# Fitting a nanobody to a ChrR-like cupin

How does a binder grip a surface where small hydrophobic side chains sit among hydroxyls, carboxylates and exposed backbone? It must cover the greasy parts without stranding the polar groups that lose their water. Our target, a ChrR-like cupin domain-containing protein from unclassified Candidatus Rokubacteria, poses this problem to a nanobody. Every structure and binding outcome here is a model's prediction, not an experimental finding.

Target sequence: MTDTPPSLFVDVAGRPWQERRPGIHWKVLWEEGDRRAVLMRYAPGAAIPRHRHLGDEQIFVLEGSVTDDTGTCTRGNYARRPPGCVHAVVSPGGALVLAIMTGGTEPVETVARDARHR

Starting nanobody: QVQLQESGGGLVQAGGSLRLSCAASGTISRPAASGWYRQAPGKEREFVATIDRNGQTEYADSVKGRFTISRDNAKNTVYLQMNSLKPEDTAVYYCAVFFIGGHPSGSPDTYWGQGTQVTVSS

Computed backbone of the complex, before any changes:
């Protein structure tokens, strides 16, 4: 007799949206220790301030797009935030994003002024 | 303090064209993204178009193929060329700029313009 963990099936529509910050909601699909998968919804113009990823984050964009200071990930595309990645994110048109992450993030204080001081 | 001023709105017949401009003053840094939004009376503000620092653009489905966003970095100005206008495009158009990762301490991440009216008659 082999005792293997079964597949996890999640009724995503049945999960409530939880507000994470103004204009950003998520549903936790599963969570195990410091690992989790979430469905994130960005309202148009919603943003996440500068933060450092403590572990790996992988995202797949289901609808819309997300933009950081180096580029934009659009619908049907993938982005990876490796441990130590520092960025801020905005979704000008809104987005629905599947994110799989290990660890968390920590805020990073922005000390730069206009471009002349960076 | 960043200020945004939209211009180029007005009254146009269906099938016509307009070009909106959004000039930014009060900063020399470039935003991570700039965009256009619109709001018709009694409706929620909706996304129209965006352009990021690398020139990557996105459009709402309702305007794809008819509207083009572009940018002149030397003038700190973002444009929206609107062709094949329809009465459903009637709204106040707002520009926004998103300063993520490079703005002065205590300043907002996002700035909005005052809006410019676009009216498309049938």
């Amino acid at each position: 007799m082999t005792d293997t963990p079964p597949s996890l099936f999640v009724d995503v529509a049945g999960r409530p949206w939880q507000e994470r910050r103004p204009g950003i909601h998520w549903k936790v699909l599963w969570e195990e220790g410091d690992r989790r998968a979430v469905l994130m919804r960005y309202a148009p113009g919603a943003a996440i301030p500068r933060h450092r990823h403590l572990g790996d984050e992988q995202i797949f964009v289901l609808e819309g797009s997300v933009t950081d200071d180096t580029g934009t990930c659009t619908r049907g595309n993938y982005a990876r935030r490796p441990p130590g990645c520092v960025h801020a994110v905005v979704s000008p048109g809104g987005a629905l994003v599947l994110a799989i992450m290990t660890g968390g993030t920590e805020p990073v204080e922005t000390v730069a002024r206009d471009a002349r001081h960076r | 303090q960043v200020q945004l001023q939209e211009s180029g709105g007005g009254l146009v017949q269906a099938g016509g064209s307009l070009r909106l401009s959004c000039a930014a003053s009060g900063t020399i840094s470039r935003p991570a993204a700039s965009g256009w939004y619109r709001q018709a009376p009694g409706k929620e503000r909706e996304f129209v178009a965006t352009i990021d620092r690398n020139g990557q653009t996105e459009y709402a489905d309702s305007v794809k193929g008819r509207f083009t966003i572009s940018r002149d970095n030397a003038k700190n100005t973002v444009y929206l060329q609107m062709n094949s206008l329809k009465p459903e495009d009637t709204a106040v158009y707002y520009c926004a700029v998103f300063f993520i990762g490079g703005h002065p301490s205590g300043s907002p991440d996002t700035y909005w313009g005052q809006g410019t009216q676009v009216t498309v008659s049938s």

Numbering is sequential along each chain, with no antibody scheme. Residues belong to the binder unless marked as the target's.

At the start, framework residues Tyr37 and Phe47 join CDR2's Thr50 around target Pro92. Further along, CDR2 hydrogen-bonds to target Thr70 and Thr72, while CDR3 covers target Ala88 through Val90. Each round makes swaps in the working design, the best so far.

## Round 1: D52N/F98L/G102L

Problem: Asp52 in CDR2 hydrogen-bonds to target Thr72. In CDR3, Phe98 lies against target Gly45, Val90 and Pro92, and Gly102 grazes target Arg113. Is the D52N/F98L/G102L variant predicted to bind worse than the start?

Solution: Yes, far worse, so the start stays. No reliable bound structure emerges. Losing the carboxylate or the aromatic ring could matter, but we cannot separate the swaps.

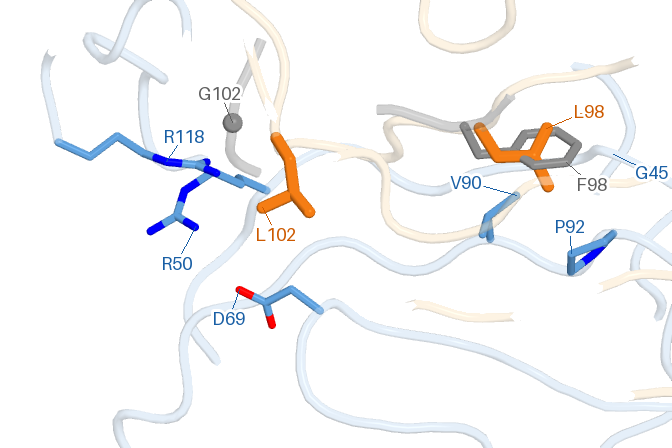
F98L and G102L are overlaid on the earlier pose near target Asp69, Val90 and Pro92, with old side chains gray, new ones orange and target residues blue. In every panel, a dashed line is a polar contact in that particular model; the description keeps to bonds found in a majority of the models.

## Round 2: D52A/P104T

Problem: Asp52 bonds to target Thr72, and CDR3's Pro104 brushes target Arg113. Give me a call on D52A/P104T: keep, cut, or indifferent?

Solution: Cut; predicted binding worsens sharply, and the nanobody cannot be placed with confidence. Alanine's methyl group cannot make aspartate's hydrogen bond, a plausible cause, though P104T may contribute.

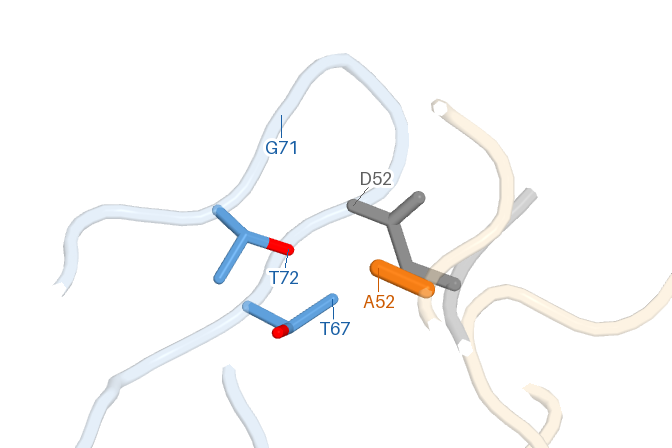
D52A is shown beside target Thr67, Gly71 and Thr72.

## Round 3: G101Q/T110N

Problem: In CDR3, Gly101 lightly touches target Arg50 and Ala88, while the binder's Thr110 has no consistent partner. Can I order G101Q/T110N without expecting to lose binding?

Solution: No, binding is predicted to drop steeply, with no dependable pose. The sparse old contacts do not explain this; perhaps the loop needs glycine's small size or flexibility.

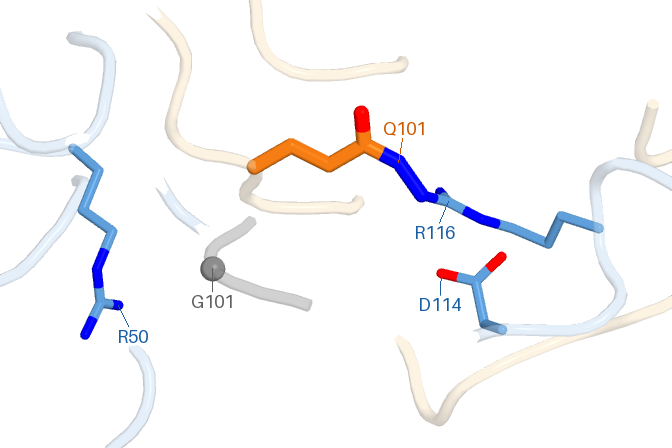
G101Q is shown with target Arg50, Asp114 and Arg116.

## Round 4: E58D/S105P

Problem: CDR2's Glu58 skims target Ser65 and Thr74, and CDR3's Ser105 skims target Thr110. True or false: relative to the working design, E58D/S105P would favor predicted binding?

Solution: True, and both swaps carry forward. Asp58 hydrogen-bonds to target Ser65, while Pro105 just reaches target Ala112. The shorter acid may position its carboxylate better, and proline may steady the loop.

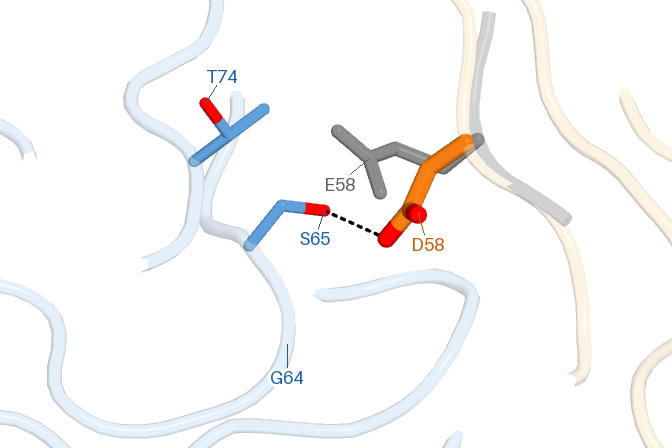
E58D is shown beside target Gly64, Ser65 and Thr74.

## Round 5: T27V/R53A/H103K

Problem: CDR1's Thr27 makes no lasting contact. CDR2's Arg53 leans on target Asp69 and bonds to its backbone, and CDR3's His103 grazes target Thr110 and Ala112. Is T27V/R53A/H103K expected to bind worse than the working design?

Solution: Yes, much worse, and we discard it. The model finds no convincing pose. Removing arginine's hold on target Asp69 is one suspect among three swaps.

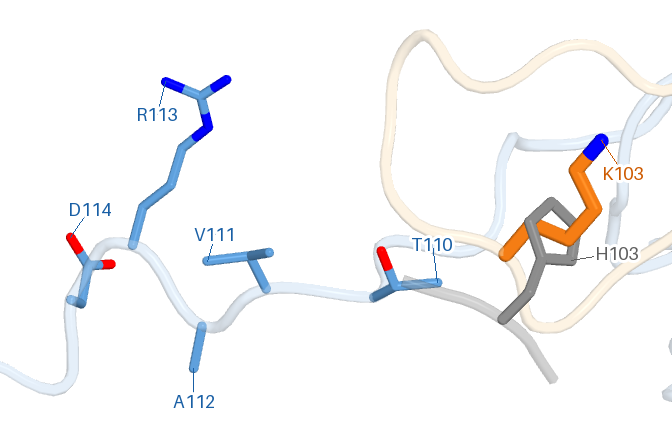
H103K is shown along target Thr110 through Asp114.

## Round 6: Q56V/G102R

Problem: CDR2's Gln56 rests on target Thr72 and Thr74, while Gly102 skirts target Thr110 through Arg113. Your call on Q56V/G102R: keep, cut, or indifferent?

Solution: Keep; computed binding improves, making this the working design. Val56 still covers target Thr72, and Arg102 lies against target Asp69 in a salt bridge. Charge pairing probably helps, though valine may also suit threonine's methyl group.

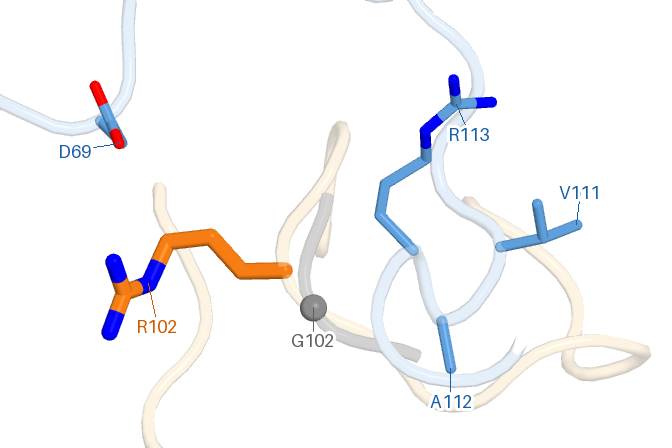
G102R is shown with target Asp69 and Val111 through Arg113.

## Round 7: D58Y/F98Y

Problem: Asp58 touches and hydrogen-bonds to target Ser65, and Phe98 covers target Val90 and Pro92. Can I order D58Y/F98Y without expecting a loss?

Solution: No, modelled binding falls a long way, so we pass. Tyr98 keeps the same partners. Tyr58 spreads over target Gly64, Ser65 and Thr74, trading the serine hydrogen bond for one to the glycine's backbone. Broader contact may be poor compensation for a well-placed short acid.

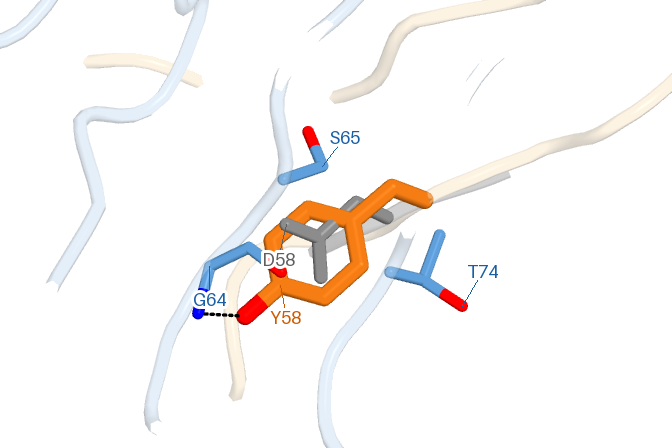
D58Y is shown beside target Gly64, Ser65 and Thr74.

## Round 8: D58Q/R102G

Problem: Asp58 bonds to target Ser65, and Arg102 pairs with target Asp69. True or false: D58Q/R102G would favor predicted binding?

Solution: False; it is predicted to disfavor binding, and the working design stands. Gln58 touches target Ser65 without the hydrogen bond, and Gly102 only brushes target Thr110 and Arg113. Arg53 regains its bond to the backbone of target Asp69, apparently too little to replace the lost polar interactions.

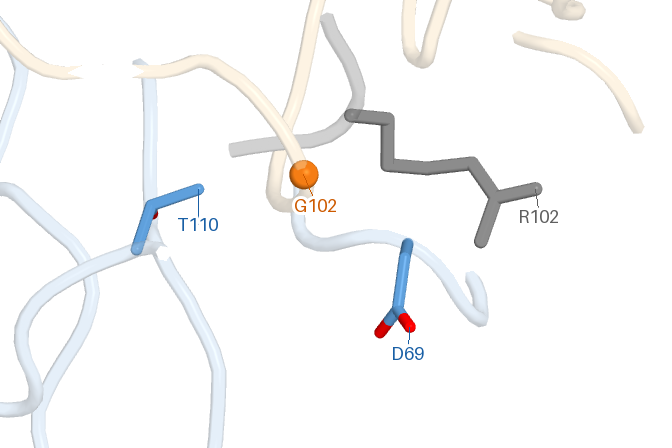
R102G is shown with target Asp69 and Thr110.

## Round 9: I100R/G101N

Problem: CDR3's Ile100 nestles against target Asp68, Ala88, Val89 and Val90, while Gly101 grazes target Arg50, Ala88 and Thr110. Is I100R/G101N predicted to bind worse than the working design?

Solution: Yes, far worse, so neither swap stays. Arg100 contacts target Ala88 through Val90 and bonds to the backbone of target Val89. Asn101 bonds to target Arg50 and touches target Asp69, whose salt bridge passes from Arg102 to Arg53. The new hydrogen bonds may not repay the cost of putting charge on a hydrophobic patch and disturbing the loop.

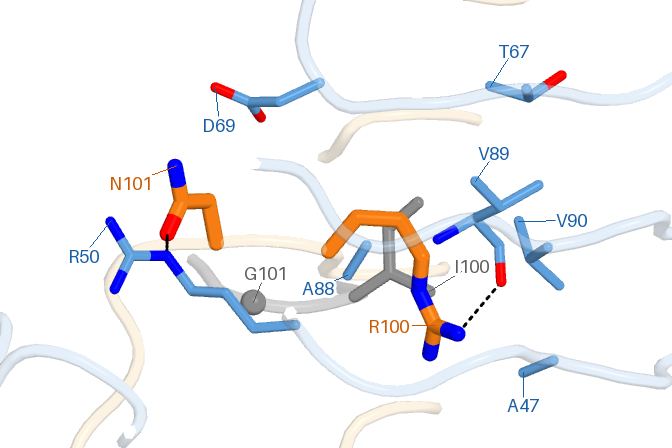
I100R and G101N are shown with target Arg50, Asp69 and Ala88 through Val90.

## Round 10: R53K/P104S/P108V

Problem: Arg53 only skims target Asp69, and CDR3's Pro104 and Pro108 have no regular partners. Give me a call on R53K/P104S/P108V: keep, cut, or indifferent?

Solution: Keep; predicted binding improves, and all three join the working design. Val108 settles on target Ala47 and Val90, while Ile100 leaves target Val89 and Val90 and picks up target Asp69. Lys53 grazes that aspartate, and Ser104 grazes target Thr110. Valine's hydrophobic contact is a likely contributor, though it is not tested alone.

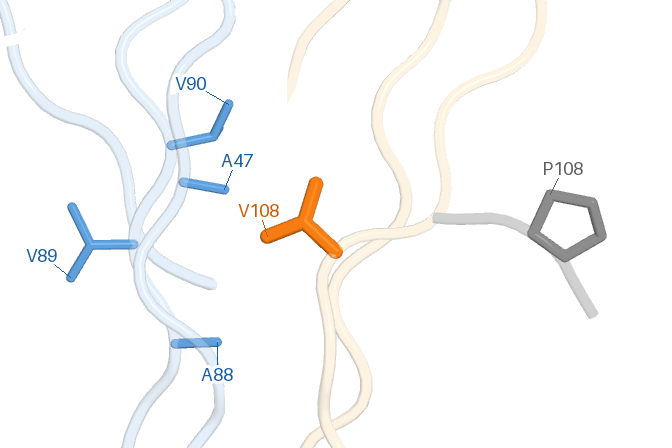
P108V is shown near target Ala47 and Val90, with the old binder overlaid on the new pose.

## Round 11: T57L/G101L/V108I

Problem: CDR2's Thr57 brushes target Thr74, Gly101 brushes target Arg50, and Val108 covers target Ala47 and Val90. Can I order T57L/G101L/V108I without expecting to lose binding?

Solution: No, binding is expected to drop, so we leave it. Both leucines keep the same faint contacts, and Ile108 adds target Ala88. The contacts do not explain the loss.

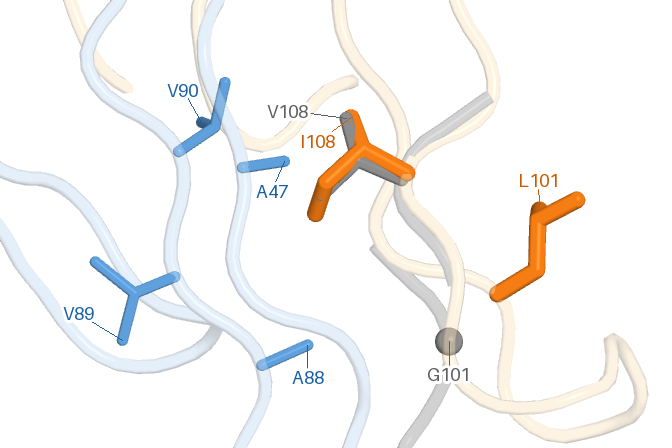
V108I and G101L are shown with target Ala47 and Ala88 through Val90.

## Round 12: F98Y/G106V

Problem: Phe98 sits on target Val90 and Pro92, while CDR3's Gly106 skirts target Pro49, Arg50 and Thr110. True or false: F98Y/G106V would favor predicted binding?

Solution: False; computed binding is about the same, and the working design stays. Tyr98 preserves the packing, and Val106 grazes target Arg50. The backbones of Gly101 and Ser104 bond to that arginine without evident net benefit. Tyrosine's tolerance here points toward D58Y as the trouble in round 7.

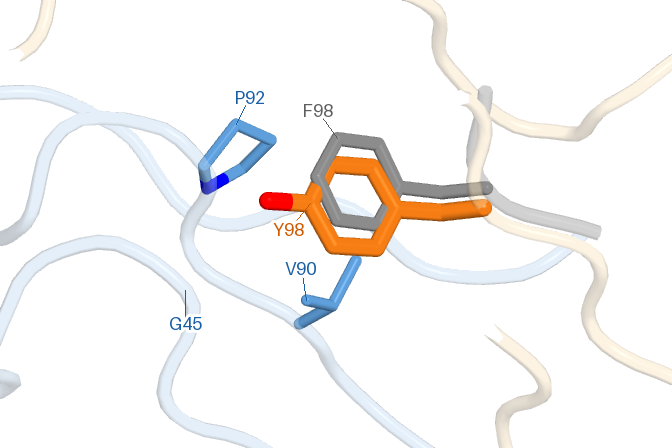
F98Y is shown beside target Gly45, Val90 and Pro92.

## Round 13: D52Y/F98K

Problem: Asp52 fits against target Thr72, bonding to both its backbone and its side chain. Phe98 covers target Val90 and Pro92. Is D52Y/F98K predicted to bind worse than the working design?

Solution: Yes, by a wide margin, and we reject it. No trustworthy pose remains. Tyrosine may crowd a close polar fit, while lysine would bring charge to a nonpolar surface.

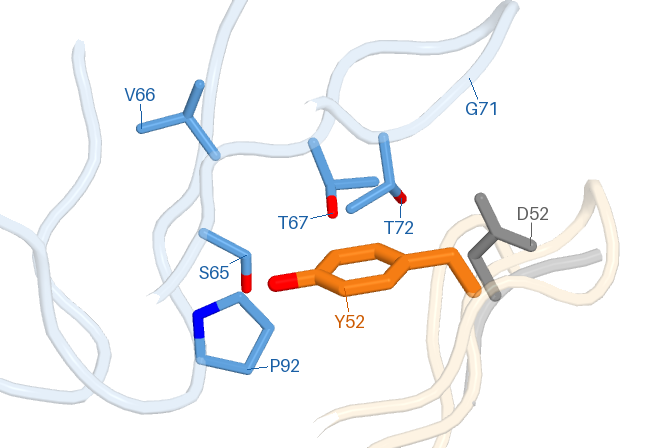
D52Y is overlaid on the earlier pose near target Thr67, Gly71 and Thr72.

## Round 14: V56I/F98Y

Problem: Val56 rests on target Thr72, and Phe98 on target Val90 and Pro92. Your call on V56I/F98Y: keep, cut, or indifferent?

Solution: Indifferent; predicted binding is essentially flat, so nothing changes. Both new residues keep the old partners, suggesting room for an extra carbon and a hydroxyl but little reward.

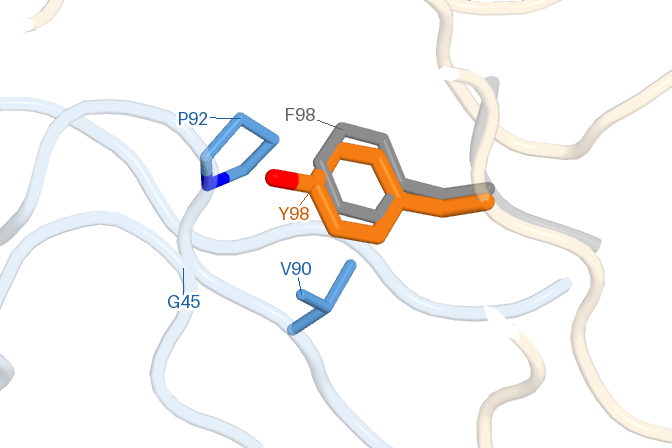
F98Y is shown with target Gly45, Val90 and Pro92.

## Round 15: D52E/N54Q/G101D

Problem: Asp52 bonds to target Thr72, CDR2's Asn54 bonds to the backbone of target Thr70, and Gly101 skims target Arg50. Can I order D52E/N54Q/G101D without expecting a loss?

Solution: No, predicted binding drops heavily, so we decline. Glu52 touches target Thr72 without hydrogen bonds, and Gln54 and Asp101 find no stable partners. Val56 and Asp58 lose their holds, while Phe47 gains target Pro44 and Phe98 gains target Gly45. Lengthening the side chains at 52 and 54 may push CDR2 out of register despite preserving their chemistry.

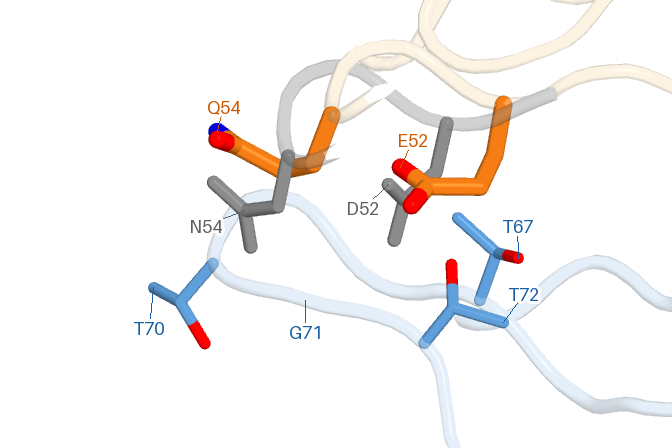
D52E and N54Q are shown beside target Thr67 and Thr70 through Thr72.

## Round 16: V56I/G106L/S107F

Problem: Val56 covers target Thr72. Gly106 skirts target Pro49, Arg50 and Thr110, and neighboring Ser107 brushes that proline. True or false: V56I/G106L/S107F would favor predicted binding?

Solution: False; modelled binding weakens, and we keep the working design. Ile56 stays on target Thr72, Leu106 bonds backbone to backbone with target Arg50, and Phe107 lies on target Pro49. These contacts leave the loss unexplained. Since V56I appears harmless in round 14, the bulkier loop is the likelier cause.

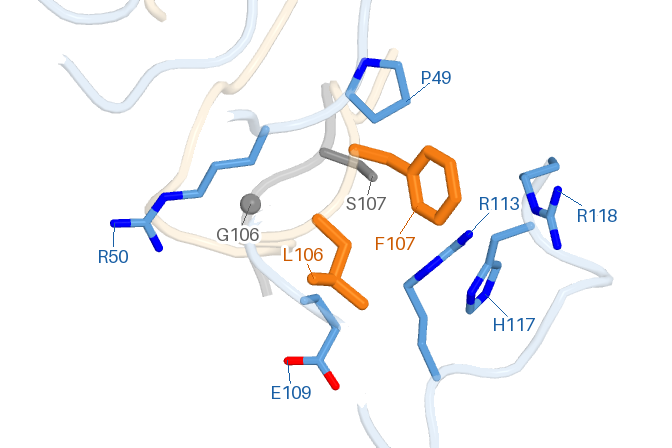
G106L and S107F are shown with target Pro49 and Arg50.

## Round 17: F98M/S104L

Problem: Phe98 covers target Val90 and Pro92, and Ser104 grazes target Thr110. Is F98M/S104L predicted to bind worse than the working design?

Solution: No, it is roughly equivalent in the model, and we do not adopt it. Met98 and Leu104 keep the same contacts, suggesting that position 98 needs hydrophobic cover more than an aromatic ring.

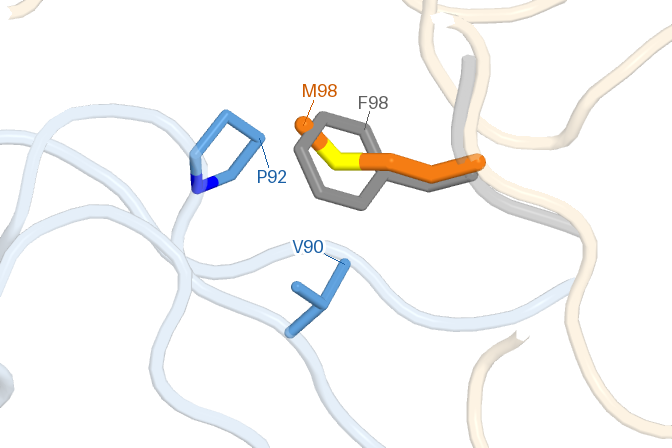
F98M is shown beside target Val90 and Pro92.

## The resulting design

The best design comes from round 10 and carries R53K/Q56V/E58D/G102R/P104S/S105P/P108V. Its predicted binding is far better than the start's, and its interface is modelled with confidence.

Final sequence: QVQLQESGGGLVQAGGSLRLSCAASGTISRPAASGWYRQAPGKEREFVATIDKNGVTDYADSVKGRFTISRDNAKNTVYLQMNSLKPEDTAVYYCAVFFIGRHSPGSVDTYWGQGTQVTVSS

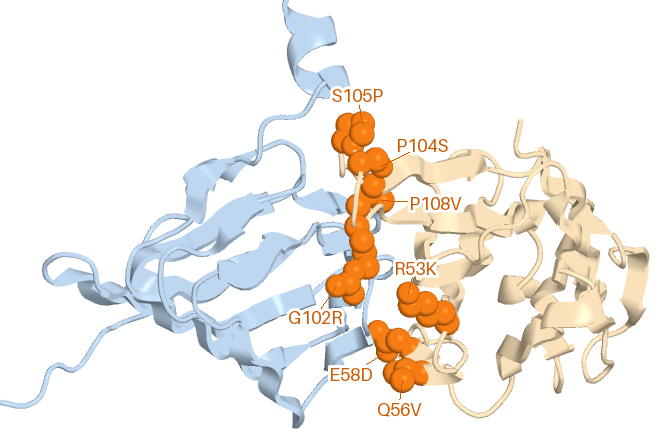
The whole complex shows the target in pale blue and the binder in pale orange, with side chains that differ from the start as orange spheres.

## What does this target want?

The predictions favor short polar side chains in CDR2: Asp52 for target Thr72, Asn54 for the backbone of target Thr70, and Asp58 for target Ser65. Every variant replacing Asp52 fares far worse, though always alongside other swaps. Valine or isoleucine serves at 56.

They also favor hydrophobic cover next door. Tyr37, Phe47 and Thr50, never varied, surround target Pro92, with the tyrosine bonding to its backbone. Position 98 covers target Val90 and Pro92 with phenylalanine, tyrosine or methionine; leucine and lysine appear only in variants that fare far worse. Ile100 meets target Asp68, Asp69 and Ala88, and Val108 meets target Ala47 and Val90.

Arg102 arrives with a predicted gain, but its salt bridge to target Asp69 is not among the final model's main contacts, so it is a less certain anchor. Framework Lys64 sits near target Arg75, a possible repulsion that remains untested.

The predictions argue against lengthening CDR2's hydrogen-bonding side chains, putting charge at 98 or 100, and adding bulk at 106 and 107 together. They also favor leaving Gly101 alone, since every variant replacing it loses ground. On this surface, well-placed contacts appear to count for more than additional ones.